User: What chemical problem does this site pose for a binder?

Model: The target, a ribonuclease domain-containing protein from the Terrabacteria group, presents glutamates and leucines on a helix, next to strands and loops bearing aromatic, aliphatic and basic side chains. A binder has to cover greasy surface while accommodating charges of both signs. All structures and binding outcomes here are computed, not measured.

User: The target sequence is: MPIDEERALLDSLKHVDDGTIPNGNLSRRWAIPFRNRYGDLPSGSYREYRVAPPLGITNAGPRRIVKNIDTGEVYYTWTHYEDAGEPAFVRIR

The starting nanobody, numbered sequentially, is: DVQLVESGGGLVQAGGSLRVSCAASGRSLSTSTVGWFRQAPGKEREFVAAIIVLFGSTYYADSVKGRFTISRDSAKNTVYLQMNSLKPEDTAVYYCAAVPGLLLGDYYKPEEYDYWGQGTQVTVSS

In silico complex, binder last:
């Protein structure tokens, strides 16, 4: 199960890095602006990208990659910034 | 900041087992990457094992695959390295290292880790 989540992240991250768009539902709302309204991340210009939910038929919530297009810094989040009481961002690079 | 303290080292006969621990304080390891490295006298520090704590994904150097297991206990904010079938070649100081974030693909590089423990000596006698 944990490797399934990591694989989904790596798959989306490869598209982000290559400048390509994934097939299917992931292409919806791909590379859209992320507002950083609550200041959870450093100031900057951000784009968000979808990450597939884990296998095992669940609405896994709003997993996303968030990239600072000014610096190239990349973050992962598994809670939707609008719906979660405390959004969690973790640095990838 | 996070402080890392290794424990559980000691002297063990070849073929034996030992578990070393890396207890973290100051910050949760839950979204960190934690690695174990080791250094024998006169040699460079080498990668042993890593865990991407958020995912529970584990990685091992070829020399320890099948013998060592890295694991976590989130309630204790602690990462373990279970070392089985120990060989004299495993004799080294074992260091725990941590960095906030996910080291996807770079977990084996010591320069990617921000925080290091003081190390615990593991000695395997023949």
């Amino acid at each position: 199960m944990p490797i399934d989540e990591e694989r989904a992240l790596l798959d989306s991250l490869k598209h982000v890095d290559d400048g390509t768009i994934p097939n299917g539902n992931l292409s919806r709302r791909w590379a859209i602006p992320f507002r950083n309204r609550y200041g959870d991340l450093p100031s900057g210009s951000y784009r968000e990208y979808r990450v597939a939910p884990p296998l095992g038929i669940t609405n896994a919530g709003p997993r996303r990659i968030v990239k600072n297009i000014d610096t190239g810094e990349v973050y992962y989040t598994w809670t939707h910034y609008e719906d979660a009481g405390e959004p969690a961002f973790v640095r990838i690079r | 900041d996070v402080q890392l303290v290794e424990s559980g080292g000691g002297l063990v006969q070849a073929g034996g087992s030992l578990r070393v621990s890396c207890a973290a304080s100051g910050r949760s390891l839950s979204t960190s990457t934690v690695g174990w490295f080791r250094q024998a006298p006169g040699k460079e520090r080498e990668f042993v094992a890593a865990i991407i704590v958020l995912f529970g994904s584990t990685y091992y150097a070829d020399s320890v695959k099948g013998r060592f297991t890295i694991s976590r206990d989130s309630a204790k904010n602690t990462v373990y390295l279970q070392m089985n079938s120990l060989k004299p070649e495993d004799t080294a100081v074992y260091y725990c290292a941590a960095v906030p974030g996910l080291l996807l693909g770079d977990y084996y590089k010591p320069e990617e880790y921000d925080y290091w423990g003081q190390g615990t000596q593991v000695t395997v006698s023949s």

Take that as the baseline, replaced whenever a mutant beats it. In CDR2, Leu54 rests on the target's Tyr76 and Trp78; in CDR3, Leu104 lies against its Glu6, Leu9 and Leu10. Would you expect Leu54Arg with Leu104Ile to destabilise the complex?

Model: No, the complex is likely stabilised, and this becomes the baseline. Arg54 keeps Trp78 and forms a salt bridge with the target's Glu5, while Ile104 touches only Leu10. The binder's Leu102 gains the target's Ile92, and its Phe55 loses Tyr76. The charge pair is a plausible cause, though the edits come together.

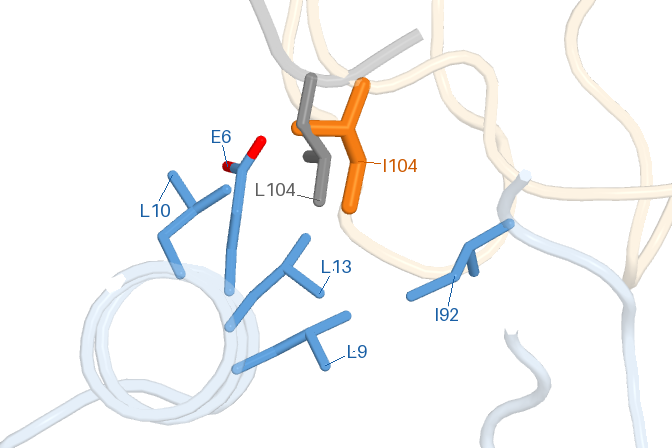
Leu104Ile near the target's Glu6, Leu9 and Leu10, with the old side chain gray, the new one orange and target residues blue. In every panel, a dashed line is a polar contact in that particular model; only those that persist from model to model count as bonds in the text.

User: Arg54 has that salt bridge, Ser57 hydrogen-bonds to the target's Glu6, and Leu102 touches its Tyr76, Val90 and Ile92, with a backbone bond to Arg91. Which way does binding move with Arg54Ile, Ser57Leu and Leu102Phe?

Model: Sharply downward in the prediction, with no reliable placement on the target. Two polar partners for the glutamates disappear and a bulky ring arrives; any of these could be responsible.

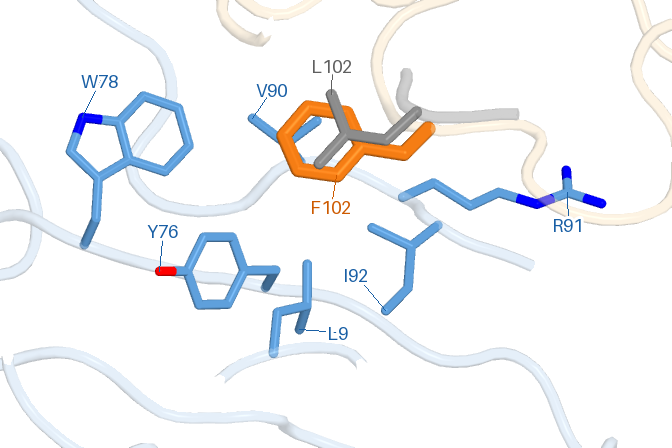
Leu102Phe among the target's Tyr76, Val90, Arg91 and Ile92.

User: Ser30 hydrogen-bonds to the target's Glu86, Phe55 covers its Glu5, Glu6 and Leu9, and Gly101 grazes its Arg91. Would a mutant with Ser30Asp, Phe55Met and Gly101Lys outcompete the baseline?

Model: Plausibly not; they look evenly matched, so the baseline stays. Asp30 has no lasting contact. Met55 keeps the old neighbours and adds the target's Tyr76 and Met1, the latter with a backbone bond. Lys101 lies against Arg91, bringing like charges together. Gains and losses may cancel.

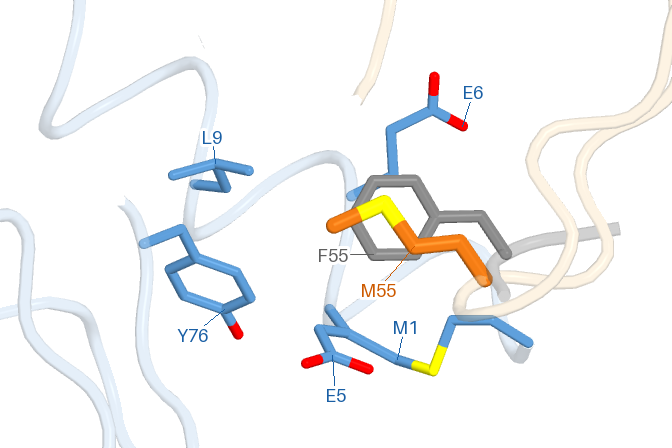
Phe55Met beside the target's Met1, Glu5, Glu6, Leu9 and Tyr76.

User: Phe55 sits on the target's helix, where Ser57 bonds to Glu6. After Phe55Leu and Ser57Arg, does the binder attach better?

Model: No, it is predicted to attach far less well, and no convincing pose emerges. Arginine complements glutamate in charge, but may be too long to replace serine here, while leucine offers less surface than phenylalanine.

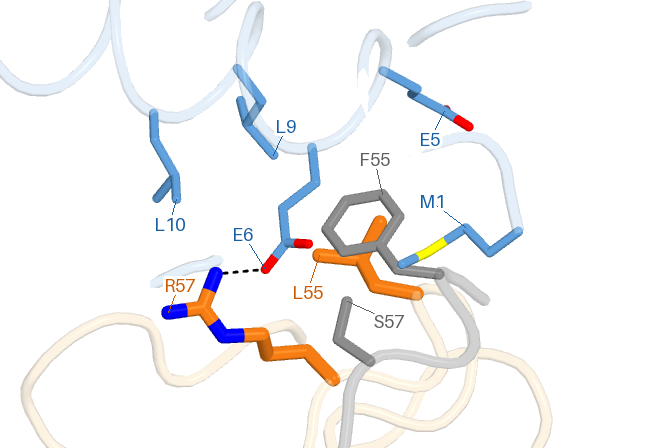
Phe55Leu and Ser57Arg near the target's Glu5, Glu6 and Leu9.

User: Would Arg54Ile alone, changing the residue that touches the target's Glu5 and Trp78, destabilise the complex?

Model: Yes, it is likely destabilised severely, with no dependable binding mode. Isoleucine cannot form the salt bridge. The starting leucine docks without one, however, so isoleucine's branching close to the backbone may also fit poorly.

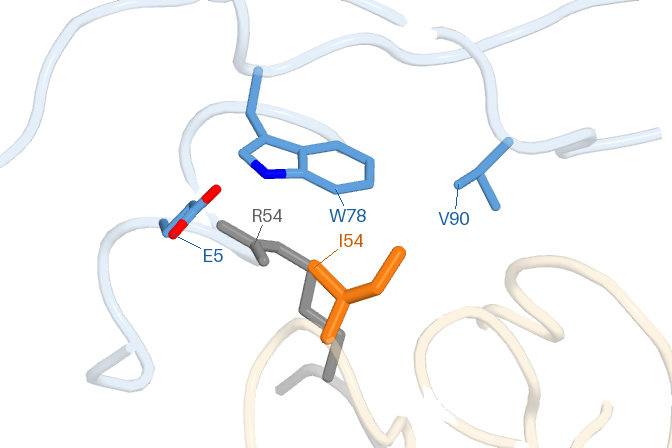
Arg54Ile beside the target's Glu5, Trp78 and Val90.

User: Ser30 and Ser57 bond to the target's Glu86 and Glu6, and Phe55 covers its Leu9 and neighbouring glutamates. Where does binding go with Ser30Tyr, Phe55Lys and Ser57Tyr?

Model: Steeply downward, by prediction, and the pose becomes uncertain. Tyrosines may crowd spaces that suit serines, and lysine may be a poor cover for Leu9.

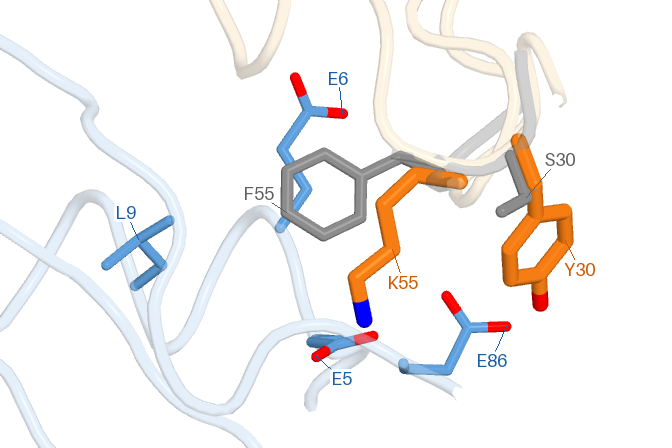
Phe55Lys and Ser30Tyr, overlaid on the baseline pose, near the target's Glu5, Glu6, Leu9 and Glu86.

User: Thr31, in CDR1, nestles against the target's Trp78 and Val90, while Ile52 makes no consistent contact. Would Thr31Val with Ile52Gln outcompete the baseline?

Model: No, plausibly it would lose heavily, lacking a credible pose. The contacts do not explain this, since valine resembles threonine in shape. Perhaps the threonine hydroxyl or Ile52 supports the binder's own loops.

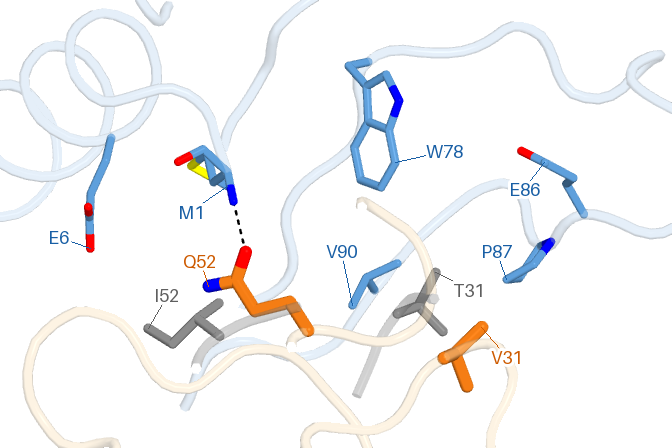
Thr31Val and Ile52Gln with the target's Glu6, Trp78 and Val90.

User: Gly101 only brushes the target's Arg91. Does the binder attach better after Gly101Glu?

Model: Yes, it is predicted to attach better, and Glu101 joins the baseline. It now lies against Arg91. No salt bridge appears in this model, but added contact and a negative charge near arginine probably help. Lysine also reaches Arg91, in a mutant with no net gain.

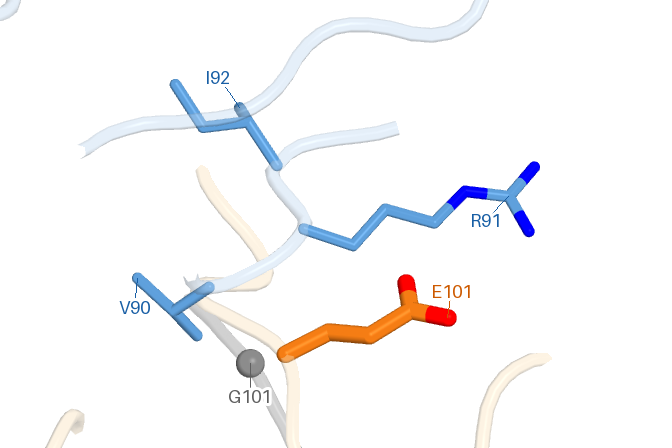
Gly101Glu beside the target's Val90, Arg91 and Ile92.

User: In this baseline, Ser30 bonds to the target's Glu86, Arg54 pairs with its Glu5, and Phe55 touches its Tyr76 as well as the helix. Would Ser30Gly, Arg54Met and Phe55Tyr destabilise the complex?

Model: Yes, it is likely much less stable, with no trustworthy pose. Methionine lacks arginine's charge, glycine drops a hydrogen bond, and tyrosine adds a hydroxyl that may not fit. Their effects cannot be separated.

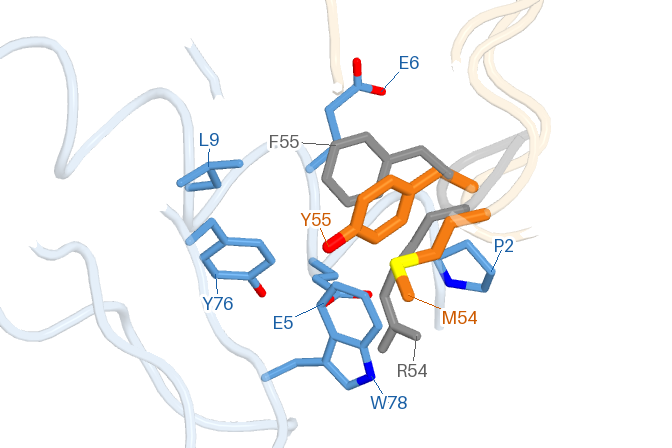
Phe55Tyr and Arg54Met, overlaid on the baseline pose, near the target's Glu5, Leu9, Tyr76 and Trp78.

User: What about Ser30Ile, Thr31Leu and Phe55Leu? The old residues meet the target at Glu86, at Trp78 and Val90, and at the helix and Tyr76, respectively. Which way does binding move?

Model: Far downward in the model, which cannot place the binder with confidence. CDR1 exchanges two small hydroxyl groups for larger greasy side chains, possibly disturbing its fit just as CDR2 loses a ring.

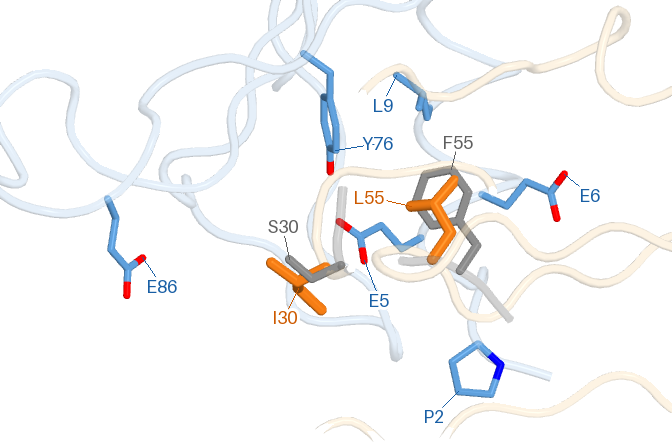
Phe55Leu and Ser30Ile near the target's Glu5, Leu9, Tyr76 and Glu86.

User: Would Ser30Asp with Arg54Phe outcompete the baseline, where Ser30 bonds to the target's Glu86 and Arg54 meets its Glu5 and Trp78?

Model: No, plausibly it would lose by a wide margin, with no settled pose. Asp30 is tolerated in the evenly matched mutant, so suspicion falls on Phe54, which cannot pair with Glu5.

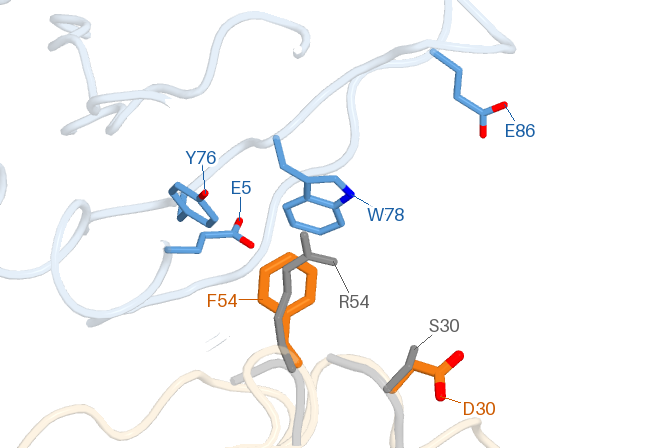
Arg54Phe and Ser30Asp near the target's Glu5, Trp78 and Glu86.

User: Besides Ser30's bond to Glu86, Leu102 touches the target's Val90 and bonds to its Arg91 backbone, and Ile104 touches its Leu9 and Leu10. Is attachment better after Ser30Tyr, Leu102Asp and Ile104Leu?

Model: No, predicted attachment is much poorer, and no clear pose survives. Leu104 docks in the starting design, making the other edits likelier causes. Aspartate in particular would put a charge against hydrophobic Val90.

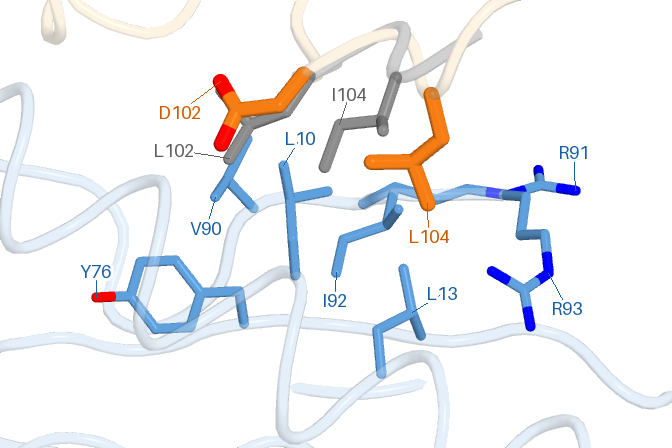
Leu102Asp and Ile104Leu, overlaid on the baseline pose, near the target's Leu10, Val90 and Arg91.

User: Phe55 spans the target's Glu5, Glu6, Leu9 and Tyr76. Would Phe55Leu by itself destabilise the complex?

Model: Yes, it is likely destabilised, though it still docks. Leu55 keeps the glutamates but loses Leu9 and Tyr76, while the binder's Leu102 picks up Tyr76. Reach seems to matter, since phenylalanine and methionine both get to Leu9. The larger predicted losses in earlier Leu55 mutants probably involve their other edits.

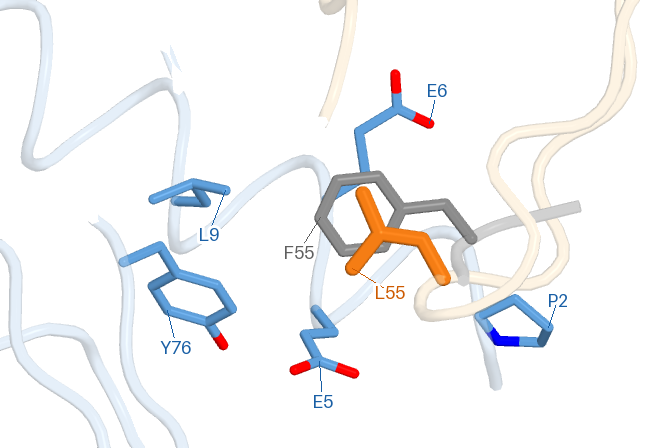
Phe55Leu beside the target's Glu5, Glu6, Leu9 and Tyr76.

User: Now combine Phe55Leu with Tyr59Gly and Pro100Ser. Tyr59 hydrogen-bonds to the target's Glu6, and Pro100 skims its Val90. Which direction does binding take?

Model: Downward, as modelled. Leu55 again touches only the glutamates, Gly59 loses the bond, and Ser100 still skims Val90. Phe55Leu alone could account for a decline, so this says little about the other two.

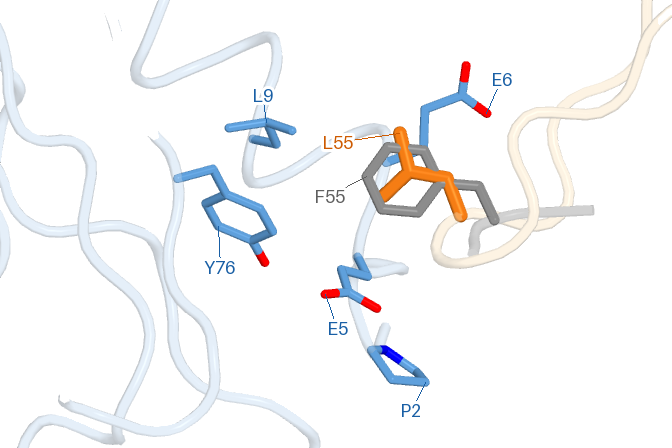
Phe55Leu with the target's Pro2, Glu5, Glu6, Leu9 and Tyr76.

User: Tyr59 bonds to the target's Glu6, Leu102 meets its Val90 and Arg91 backbone, and Asp106 has no steady partner. Would Tyr59Lys, Leu102Ile and Asp106Leu together outcompete the baseline?

Model: Yes, plausibly they would, and all three carry forward. Lys59 makes no lasting contact, but CDR3 engages more of the target. Ile102 touches Val90 and Ile92 and forms backbone bonds with Arg91 and Arg93. The binder's Leu103 and Leu106 lie against Arg93, while its Ile104 gains Ile92 and a backbone bond to Arg93. Isoleucine favors extended backbones, which may help this strand-like pairing, but no edit is isolated.

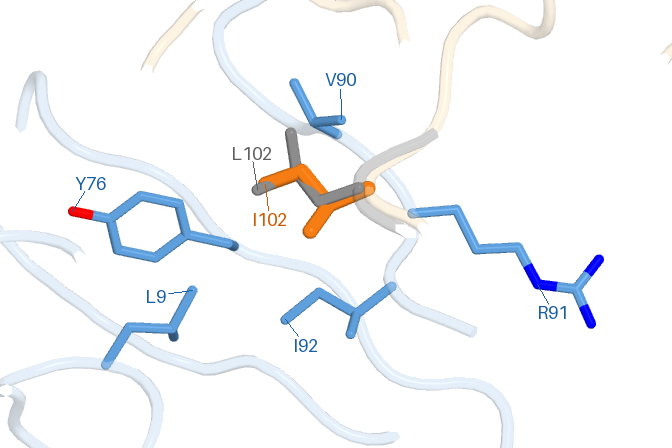
Leu102Ile beside the target's Val90, Arg91 and Ile92.

User: Ile102 and Leu103 now line that stretch, and Phe55 still covers the target's helix and Tyr76. Does the binder attach better after Phe55His, Ile102Tyr and Leu103Arg?

Model: No, it is expected to attach far less well, without a well-defined pose. Arg103 could repel the target's Arg93, tyrosine may crowd the backbone pairing, and histidine is a more polar cover for Leu9.

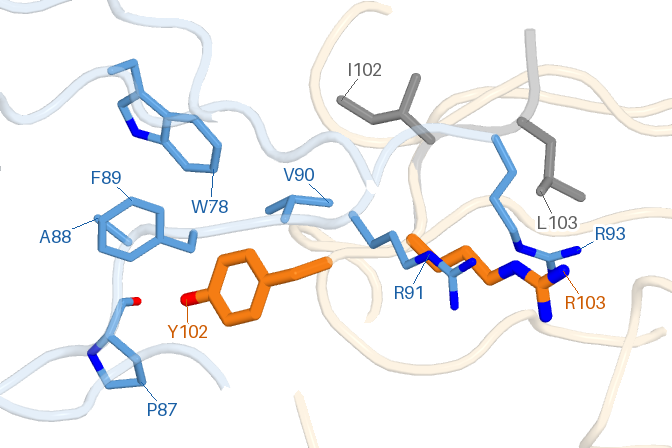
Ile102Tyr and Leu103Arg, overlaid on the baseline pose, near the target's Val90, Arg91 and Arg93.

User: Ser57 bonds to the target's Glu6, and Leu103 rests on its Arg93. Would Ser57Asp with Leu103His destabilise the complex?

Model: Yes, it is likely destabilised greatly, leaving no reliable pose. Aspartate would face a like charge in Glu6, and histidine may fit less well along the arginine. Either could contribute.

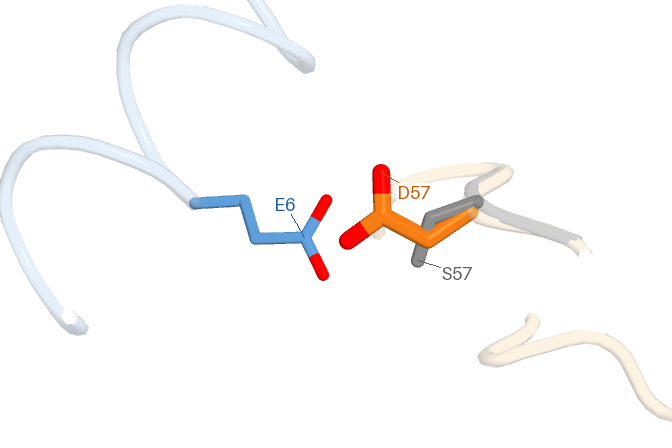
Ser57Asp beside the target's Glu6.

User: Which design comes out best overall?

Model: The one carrying Leu54Arg, Tyr59Lys, Gly101Glu, Leu102Ile, Leu104Ile and Asp106Leu. It is predicted to bind far better than the start, although confidence in its interface is only moderate.

Its sequence is: DVQLVESGGGLVQAGGSLRVSCAASGRSLSTSTVGWFRQAPGKEREFVAAIIVRFGSTKYADSVKGRFTISRDSAKNTVYLQMNSLKPEDTAVYYCAAVPEILIGLYYKPEEYDYWGQGTQVTVSS

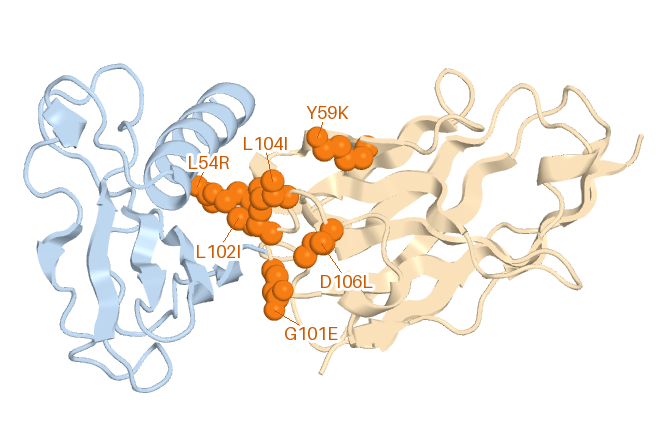
The whole final complex, with the target pale blue, the binder pale orange and side chains that differ from the start as orange spheres.

User: So what does this target want from a binder?

Model: At the target's helix, the predictions favor Arg54 pairing with Glu5 while touching Trp78, and a hydrophobic residue at binder position 55 long enough to reach Leu9 and Tyr76: phenylalanine, or perhaps methionine. They also favor keeping Ser57 for the target's Glu6 and Thr31 against its Trp78 and Val90, though neither is edited alone. Tyr59's hydrogen bond appears dispensable.

From the target's Val90 to Arg93, they favor backbone pairing through Ile102 and Ile104, with Leu103 and Leu106 against Arg93. Acidic partners complete this patch: the binder's Glu101 and Glu112 both form salt bridges with Arg93 in the final model.

The predictions argue against exchanging Arg54 for a hydrophobic residue or shortening Phe55 to leucine. Less certainly, because these edits come in groups, they discourage bulk or charge at binder position 57, large side chains at 30, rings or acids at 102, and polar replacements at 103.